# Tuning a nanobody against HmoA, swap by swap

The target is the heme-degrading monooxygenase HmoA from Luteibacter.

Target sequence: MTTPSDPNDSPTPPTPAPGFAVIYRWRIHAGREADFVAAWSRITGLLKSERGSLGARLHRGQDGIWYSYAQWSTEAARAEAFSLGPVDEAAQAVMKDAIAESFPEIPLEPVVDLLIRA

Starting nanobody, numbered sequentially rather than by an antibody scheme: QVQLQESGGGLVQAGGSLRLSCAASGYTFSDYDEGWYRQAPGKEREFVAAILWDGITYYADSVKGRFTISRDNAKNTVYLQMNSLKPEDTAVYYCAAFSMSLGPFFYWGQGTQVTVSS

This is the structural model for those sequences.
């Protein structure tokens, strides 16, 4: 017997397909980068577990700007999720305090996804 | 400095109406989303209503059909018209501003008390 892969004991529930993505852009105060990463990670994790986020990735650009790519099933799903109020007021205060400059979001329509899934 | 100041709270008989106002300053009002949230004694702050920068509205199930949120960008003011008030609507009502384009940041007012007597 040589064919079975051993998937996780429980199948993952269906995840809504992303129909909306967005790039956020920030400049972070010097010396506050670790605080920002921790707060961003806490908030993003809660949005994923509690509010229907399909996940996000944070990037440090060589241009000194930080980029977050985030996914949602629809733009309306994001809007409703944010409207419910902060997921963690303390973490949001830390994230806000760490940010020196915010740039306008870049909304995106996903077209093709060829990323490696972990 | 972002400032939000609620007004219009008070004591009202069940079945009555109140209109809350929230005057905003220190930011570009038309670029932000606005919401009303409430906190009864011993409870967590809960969502009541939100109005997005583009005019889309969301309501908690408990207030649908009775409360109406609106905004006046010329006056930098958001309103909550509360009709058919019930004793369970008794709470401190908070105005908030938030921006999905900058991340999940909330700015809060000081709150205004609404008390609905039977």

Every structure and every effect on binding described here is computed, not measured.

## Trial 1: Positions 52 and 105

Does swapping the binder's Leu52 to Thr and Phe105 to His favour or disfavour predicted binding? It strongly disfavours it relative to the parent, meaning the best design so far, which for now remains the starting nanobody.

Leu52 in CDR2 only grazes target Ala79 and Ser83, while Phe105 in CDR3 rests against target Met95, Lys96 and Ile99. A polar histidine may suit that greasy patch poorly, but the variant cannot be placed reliably on the target, and either swap could be responsible.

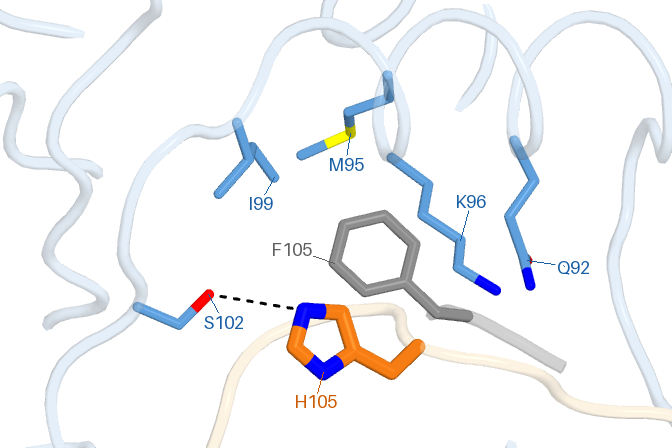
Phe105 to His beside target Met95, Lys96 and Ile99, with the old side chain in gray, the new one in orange and target residues in blue. These views use one predicted model apiece and draw its polar contacts as dashes; the text goes by what most predictions agree on, which may be fewer bonds.

## Trial 2: Positions 58 and 107

Could Tyr58 to Lys and Tyr107 to Trp boost the binder's predicted affinity? No, they are expected to reduce it sharply, and the parent stays.

Tyr58 in CDR2 lies against target Ala79 and Glu80, and Tyr107 in CDR3 leans on target Lys96. On paper, lysine could pair with the glutamate, and tryptophan could offer Lys96 a broader ring. No dependable complex emerges to support either idea.

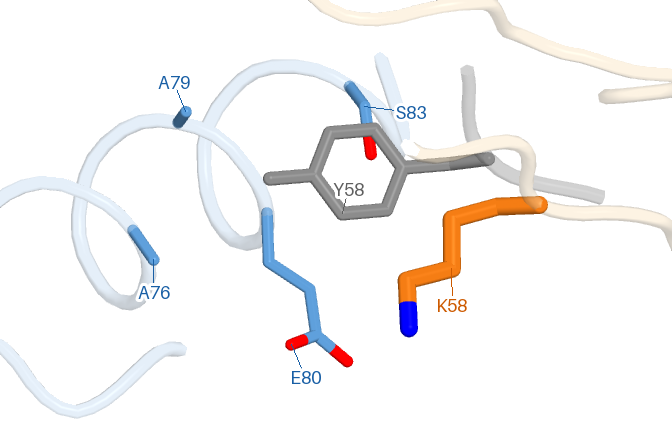
Tyr58 to Lys near target Ala76, Ala79, Glu80 and Ser83.

## Trial 3: Positions 58 and 106

Is modelled binding preserved with Tyr58 to His and Phe106 to Met? No, it is predicted to fall steeply, so neither swap is kept.

In the parent, Phe106 in CDR3 covers target Gly85 and Pro86, the kind of loop surface that suits a flat ring. A flexible methionine may cover it less well. However, the ring facing target Ala79 and Glu80 shrinks at the same time, and the variant's position is too uncertain to separate the effects.

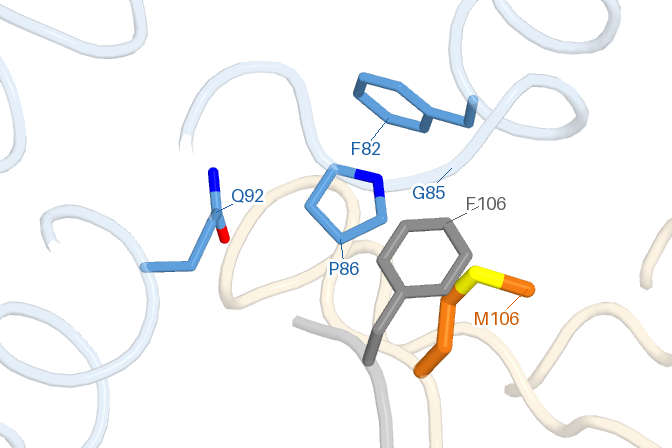
Phe106 to Met with target Phe82, Gly85, Pro86 and Gln92.

## Trial 4: Positions 101 and 107

Do Ser101 to Tyr and Tyr107 to Glu, both in CDR3, help or hinder predicted binding? They hinder it, and both are dropped.

Ser101 touches target Glu105, whereas Tyr101 makes a backbone-to-backbone hydrogen bond with it and rests on target Pro104. Glu107 replaces the packing against target Lys96 with a salt bridge. These look like gains, but binder Leu102 loses its backbone hydrogen bond to target Trp26. That loss, or the missing ring at 107, may outweigh them.

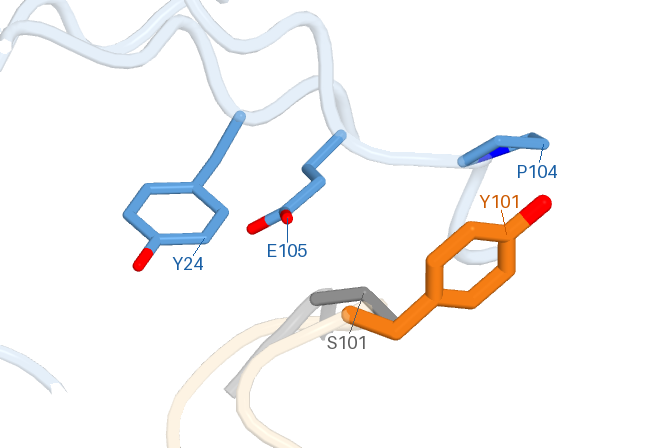
Ser101 to Tyr alongside target Tyr24, Pro104 and Glu105.

## Trial 5: Position 98

Could Phe98 to Tyr strengthen modelled binding? No, the prediction is much weaker binding, so phenylalanine stays.

Both rings at this CDR3 position sit against target Phe82 and Ser83, so the contacts do not explain the drop. One possibility is that the added hydroxyl is costly to bury without a hydrogen-bonding partner.

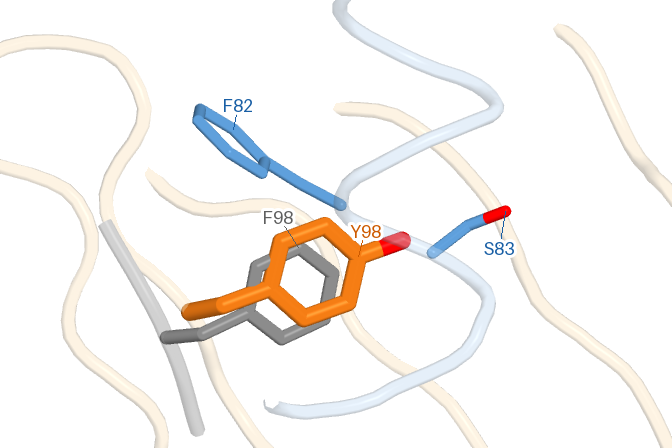
Phe98 to Tyr next to target Phe82 and Ser83.

## Trial 6: Positions 102 and 103

Does predicted binding hold up under Leu102 to Lys and Gly103 to Arg? No, it is greatly reduced, and the parent is unchanged.

In the parent's CDR3, Leu102 touches target Ser102 and forms a backbone hydrogen bond to target Trp26. Gly103 lightly brushes target Tyr24, Trp26 and Phe82. Two neighbouring positive charges may be hard to accommodate here, though there is no trustworthy arrangement of the variant to check.

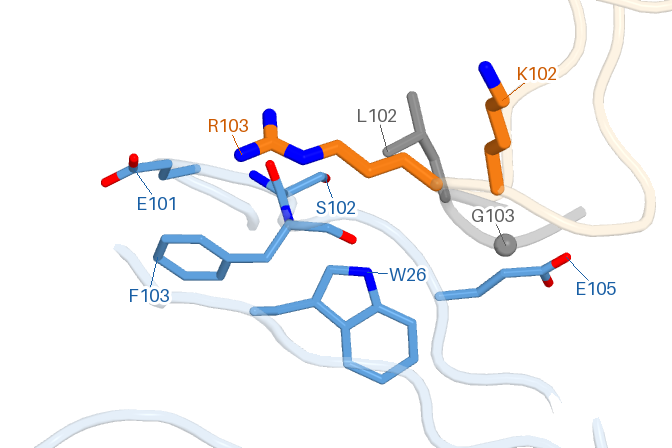
Leu102 to Lys and Gly103 to Arg, overlaid on the parent's pose near target Trp26, Glu101, Ser102, Phe103 and Glu105.

## Trial 7: Positions 101 and 106

Are Ser101 to Thr and Phe106 to Asp favourable or unfavourable for computed binding? They are highly unfavourable, and neither carries forward.

Threonine adds only a methyl group beside target Glu105. Aspartate is the more drastic change, replacing the ring over target Gly85 and Pro86 with a small, charged group. That makes it the likelier culprit, but the swaps come together and yield no convincing complex.

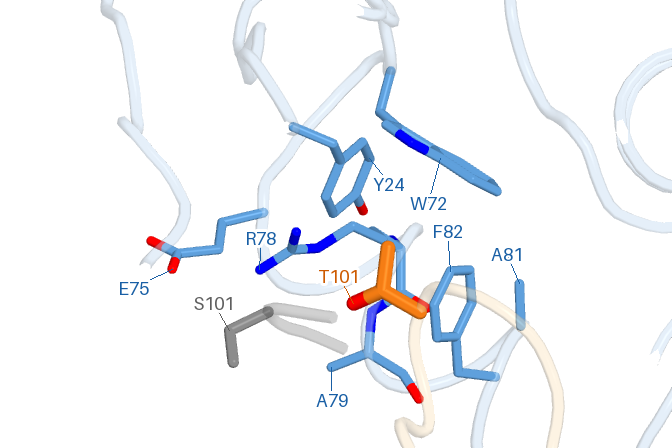
Ser101 to Thr, overlaid on the parent's pose with target Tyr24, Arg78, Ala79 and Phe82.

## Trial 8: Positions 58 and 102

Might Tyr58 to His and Leu102 to Phe raise predicted affinity? No, they are expected to lower it, so the parent stands.

His58 still touches target Glu80 but gives up Ala79. Phe102 keeps the backbone hydrogen bond to target Trp26 and spreads across target Ser102, Phe103 and Pro104, while binder Phe106 picks up target Gln92. The added contacts do not add up to a better design. The setback is milder than in trial 3, which shares His58, hinting that Phe106 to Met does much of the damage there.

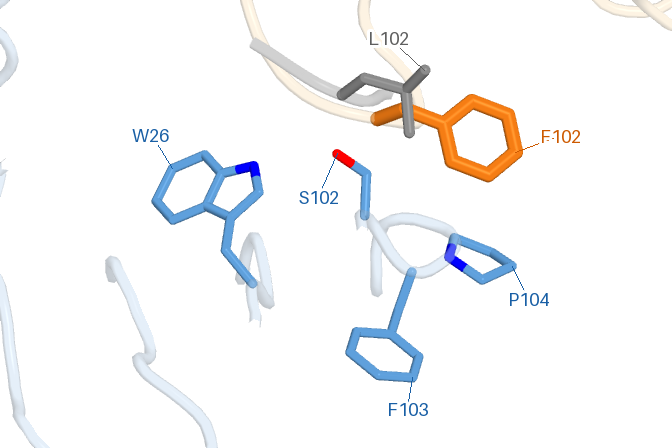
Leu102 to Phe with target Trp26, Ser102, Phe103 and Pro104.

## Trial 9: Positions 103 and 106

Is computed binding maintained with Gly103 to Ala and Phe106 to Ile? No, it drops a long way, and both swaps are discarded.

Alanine restricts the backbone where glycine skims target Tyr24, Trp26 and Phe82. Isoleucine keeps position 106 hydrophobic but has no flat face for target Gly85 and Pro86. The variant finds no reliable placement, so the cause stays open, although the result fits a preference for a ring at 106.

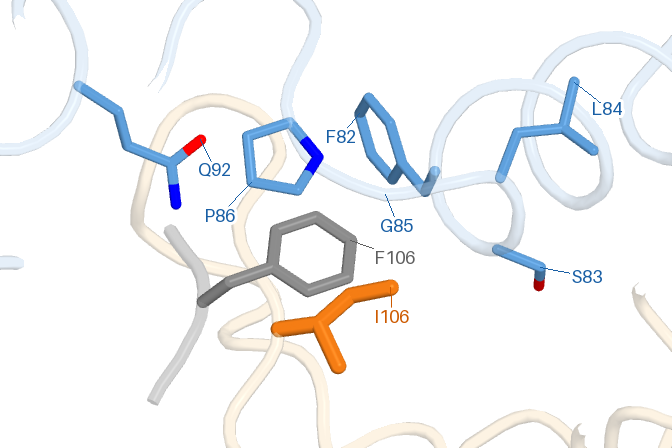
Phe106 to Ile beside target Phe82, Gly85, Pro86 and Gln92.

## Trial 10: Positions 104 and 105

Do Pro104 to Ala and Phe105 to Lys favour or disfavour modelled binding? They disfavour it heavily, leaving the parent in place.

Binder Pro104 sits against target Phe82 and makes a backbone hydrogen bond to target Gln92. Alanine may loosen this part of CDR3, while lysine brings a positive charge to the position facing target Met95, Lys96 and Ile99. Either could explain why the variant has no well-defined binding mode.

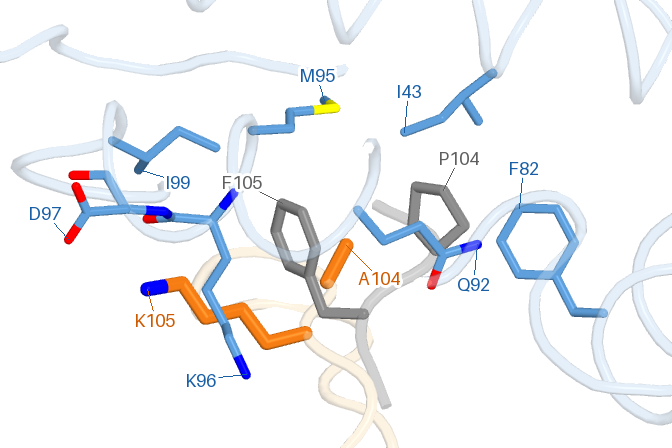
Pro104 to Ala and Phe105 to Lys, overlaid on the parent's pose near target Phe82, Gln92, Met95, Lys96 and Ile99.

## Trial 11: Positions 100 and 101

Could Met100 to Glu and Ser101 to Arg boost predicted affinity? Yes, they are expected to improve it, and this variant becomes the parent.

Glu100 keeps methionine's contacts with target Arg78, Ala79 and Phe82 and adds backbone hydrogen bonds to target Tyr24 and Arg78. Arg101 lies against target Glu105, as serine does. Elsewhere, binder Phe106 gains a backbone hydrogen bond to target Lys96, and binder Leu102 lets go of target Ser102. Each new charge sits near an opposite one, but no salt bridge appears, so the benefit may come from a better-seated CDR3.

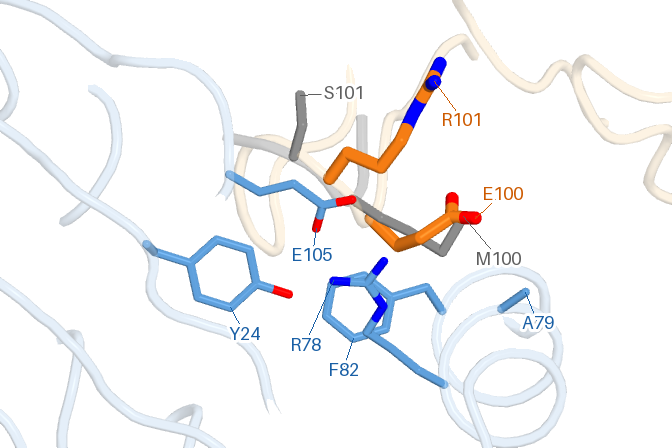
Met100 to Glu and Ser101 to Arg among target Tyr24, Arg78, Ala79, Phe82 and Glu105.

## Trial 12: Position 107

Is predicted binding preserved in the Tyr107 to His variant? No, it is reduced, and tyrosine is retained.

The smaller histidine hardly reaches target Lys96. Although binder Phe105 gains contact with target Gln92, backbone hydrogen bonds disappear between binder Glu100, Leu102 and Phe106 and target Arg78, Trp26 and Lys96, respectively. A tyrosine resting on the lysine may therefore help steady the whole loop.

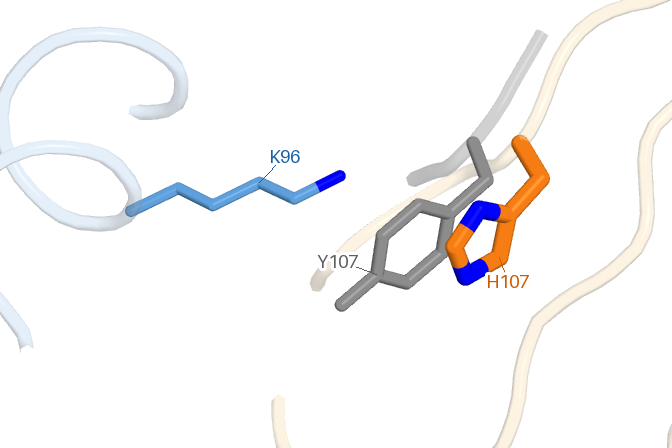
Tyr107 to His beside target Lys96.

## Trial 13: Positions 105 and 106

Do Phe105 to Tyr and Phe106 to Asn work for or against computed binding? They work strongly against it, so the parent carries on.

Both swaps add polarity: a hydroxyl near target Met95, Lys96 and Ile99, and a small amide in place of the ring over target Gly85 and Pro86. Poorer hydrophobic packing is a reasonable guess, but the complex is too uncertain to reveal the new contacts.

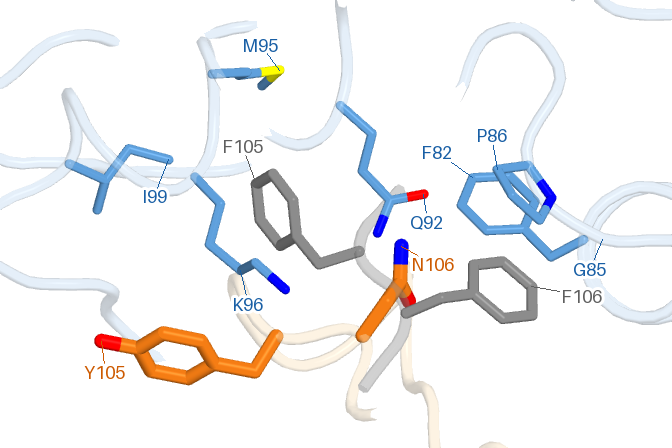
Phe105 to Tyr and Phe106 to Asn, overlaid on the parent's pose near target Gly85, Pro86, Met95, Lys96 and Ile99.

## Trial 14: Position 103

Could Gly103 to Phe tighten modelled binding? Yes, binding is predicted to improve, and the swap joins Glu100 and Arg101 in the new parent.

Where glycine makes only glancing contact, the ring nestles among target Tyr24, Trp26, Ile43, Phe82 and Met95. Position 103 also takes over the backbone hydrogen bond to Trp26 from binder Leu102, which regains target Ser102. Binder Pro104 shifts from target Ile43 and Phe82 to Gln92 and Lys96. This single swap suggests that the target has a hydrophobic pocket that glycine leaves underfilled.

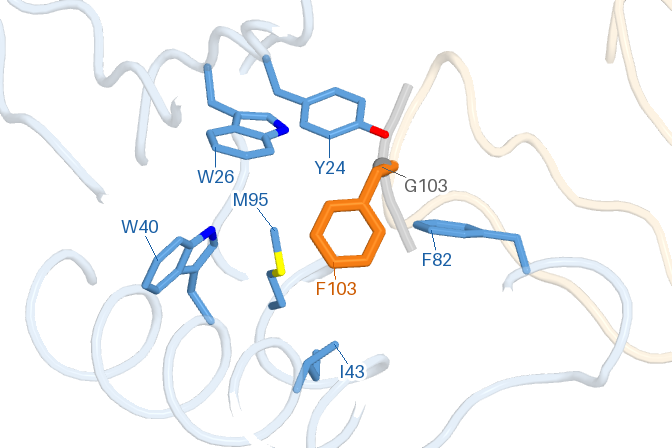
Gly103 to Phe among target Tyr24, Trp26, Trp40, Ile43, Phe82 and Met95.

## Trial 15: Position 98

Is predicted binding maintained after Phe98 to Met? No, it falls sharply, and the swap is rejected.

Methionine still touches target Phe82 but loses Ser83. Binder Glu100 also loses its packing against target Arg78 and its backbone hydrogen bonds to Tyr24 and Arg78. New contacts further along CDR3, including a backbone hydrogen bond from Arg101 to target Glu105, evidently do not compensate. Together with trial 5, this suggests that position 98 needs a ring without a polar tip.

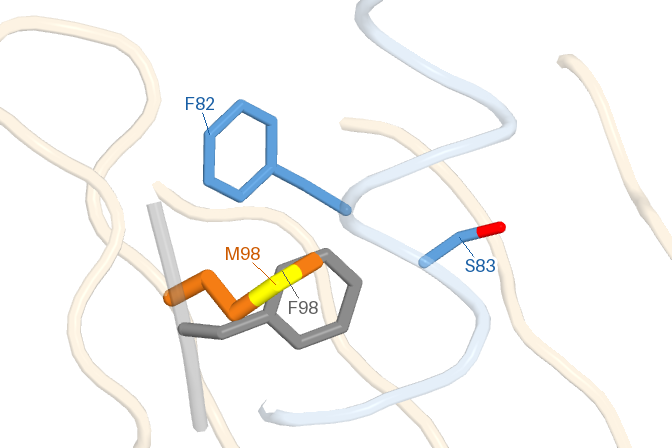
Phe98 to Met next to target Phe82 and Ser83.

## Trial 16: Positions 101 and 106

Do Arg101 to Asn and Phe106 to Met help or hinder modelled binding? They hinder it greatly, and neither is adopted.

In the parent, Arg101 rests on target Glu105, while Phe106 covers target Gly85 and Pro86 and forms a backbone hydrogen bond to target Lys96. The variant cannot be positioned with confidence. The same happens in trials 3, 7, 9 and 13, which casts suspicion on replacing Phe106, though each includes a second swap.

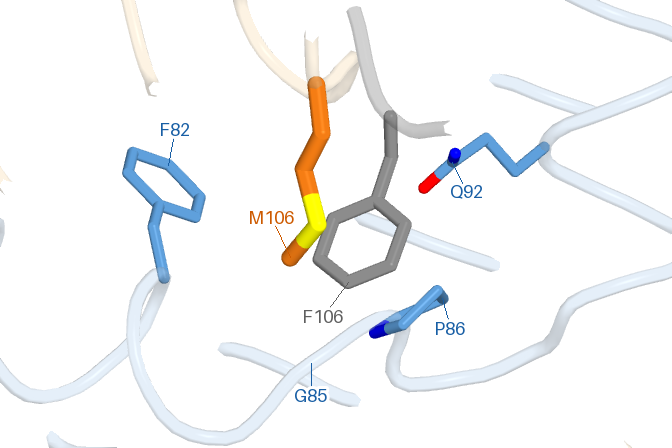
Phe106 to Met near target Phe82, Gly85, Pro86 and Gln92.

## Trial 17: Positions 100 and 101

Might Glu100 to Leu and Arg101 to Ser raise predicted affinity? Yes, they are expected to raise it, and both enter the parent.

Leu100 gives up the backbone hydrogen bonds to target Tyr24 and Arg78 but still lies against Arg78, Ala79 and Phe82. The restored Ser101 hydrogen-bonds to the backbone of target Glu105 through both its own backbone and its hydroxyl, and binder Leu102 extends onto target Phe103 and Pro104. Binder Phe103 trades packing against target Trp26 and Ile43 for Gln92, while binder Phe98 loses target Phe82.

The charged pair from trial 11 is therefore dispensable. With a ring at 103, a nonpolar residue followed by a small hydrogen-bond donor may simply fit better.

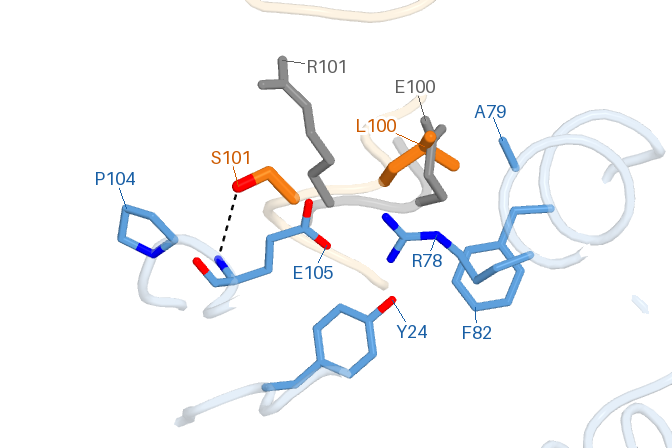
Glu100 to Leu and Arg101 to Ser among target Tyr24, Arg78, Ala79, Phe82, Pro104 and Glu105.

## Trial 18: Position 50

Is computed binding preserved with Ala50 to Tyr? No, it is much reduced, so alanine stays.

Ala50 in CDR2 only just reaches target Ser83, a residue already engaged by binder Tyr37, Phe47 and Phe98. A tyrosine may crowd this spot, although no reliable complex is available to show it. Light contact does not always mean there is room to grow.

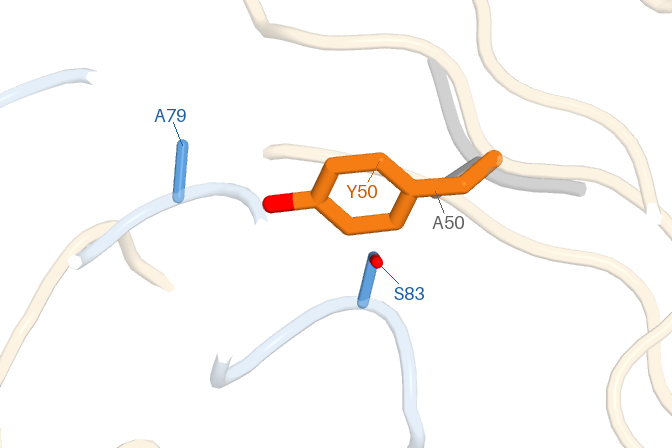
Ala50 to Tyr near target Ala79 and Ser83.

## What this target wants from a binder

The best design comes from trial 17 and is predicted to bind far better than the starting nanobody, with a confidently modelled interface. Its net changes are Met100 to Leu and Gly103 to Phe.

Final sequence: QVQLQESGGGLVQAGGSLRLSCAASGYTFSDYDEGWYRQAPGKEREFVAAILWDGITYYADSVKGRFTISRDNAKNTVYLQMNSLKPEDTAVYYCAAFSLSLFPFFYWGQGTQVTVSS

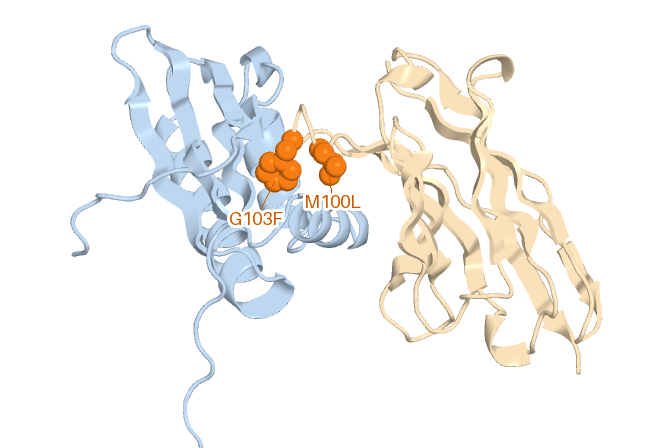
The whole final complex, with the target in pale blue, the binder in pale orange and the changed side chains, Leu100 and Phe103, as orange spheres.

The predictions favour an interface carried mainly by CDR3. The clearest gain comes from a large hydrophobic ring at binder position 103, which ends up against target Tyr24, Phe82, Gln92 and Met95, with a backbone hydrogen bond to Trp26. Alongside it, a nonpolar Leu100 and a small, hydrogen-bonding Ser101 are favoured as a pair. Binder Leu102 covers target Ser102 through Pro104, and binder Pro104 occupies the target patch of Met95, Lys96 and Ile99 that Phe105 covers at the start.

Single swaps support keeping phenylalanine at 98, against target Ser83, and tyrosine at 107, against target Lys96. Paired swaps point less directly to keeping Phe106 over target Gly85 and Pro86, and Tyr58 against target Ala79 and Glu80. The untested framework residues Tyr37, Phe47 and Trp108 complete the interface around target Ser83 through Gly85 and at Glu89.

The predictions discourage trading the aromatic anchors for smaller or more polar residues, putting positive charges at both 102 and 103, and placing a bulky ring at 50. They favour filling the target's hydrophobic pocket while leaving the surrounding rings in place.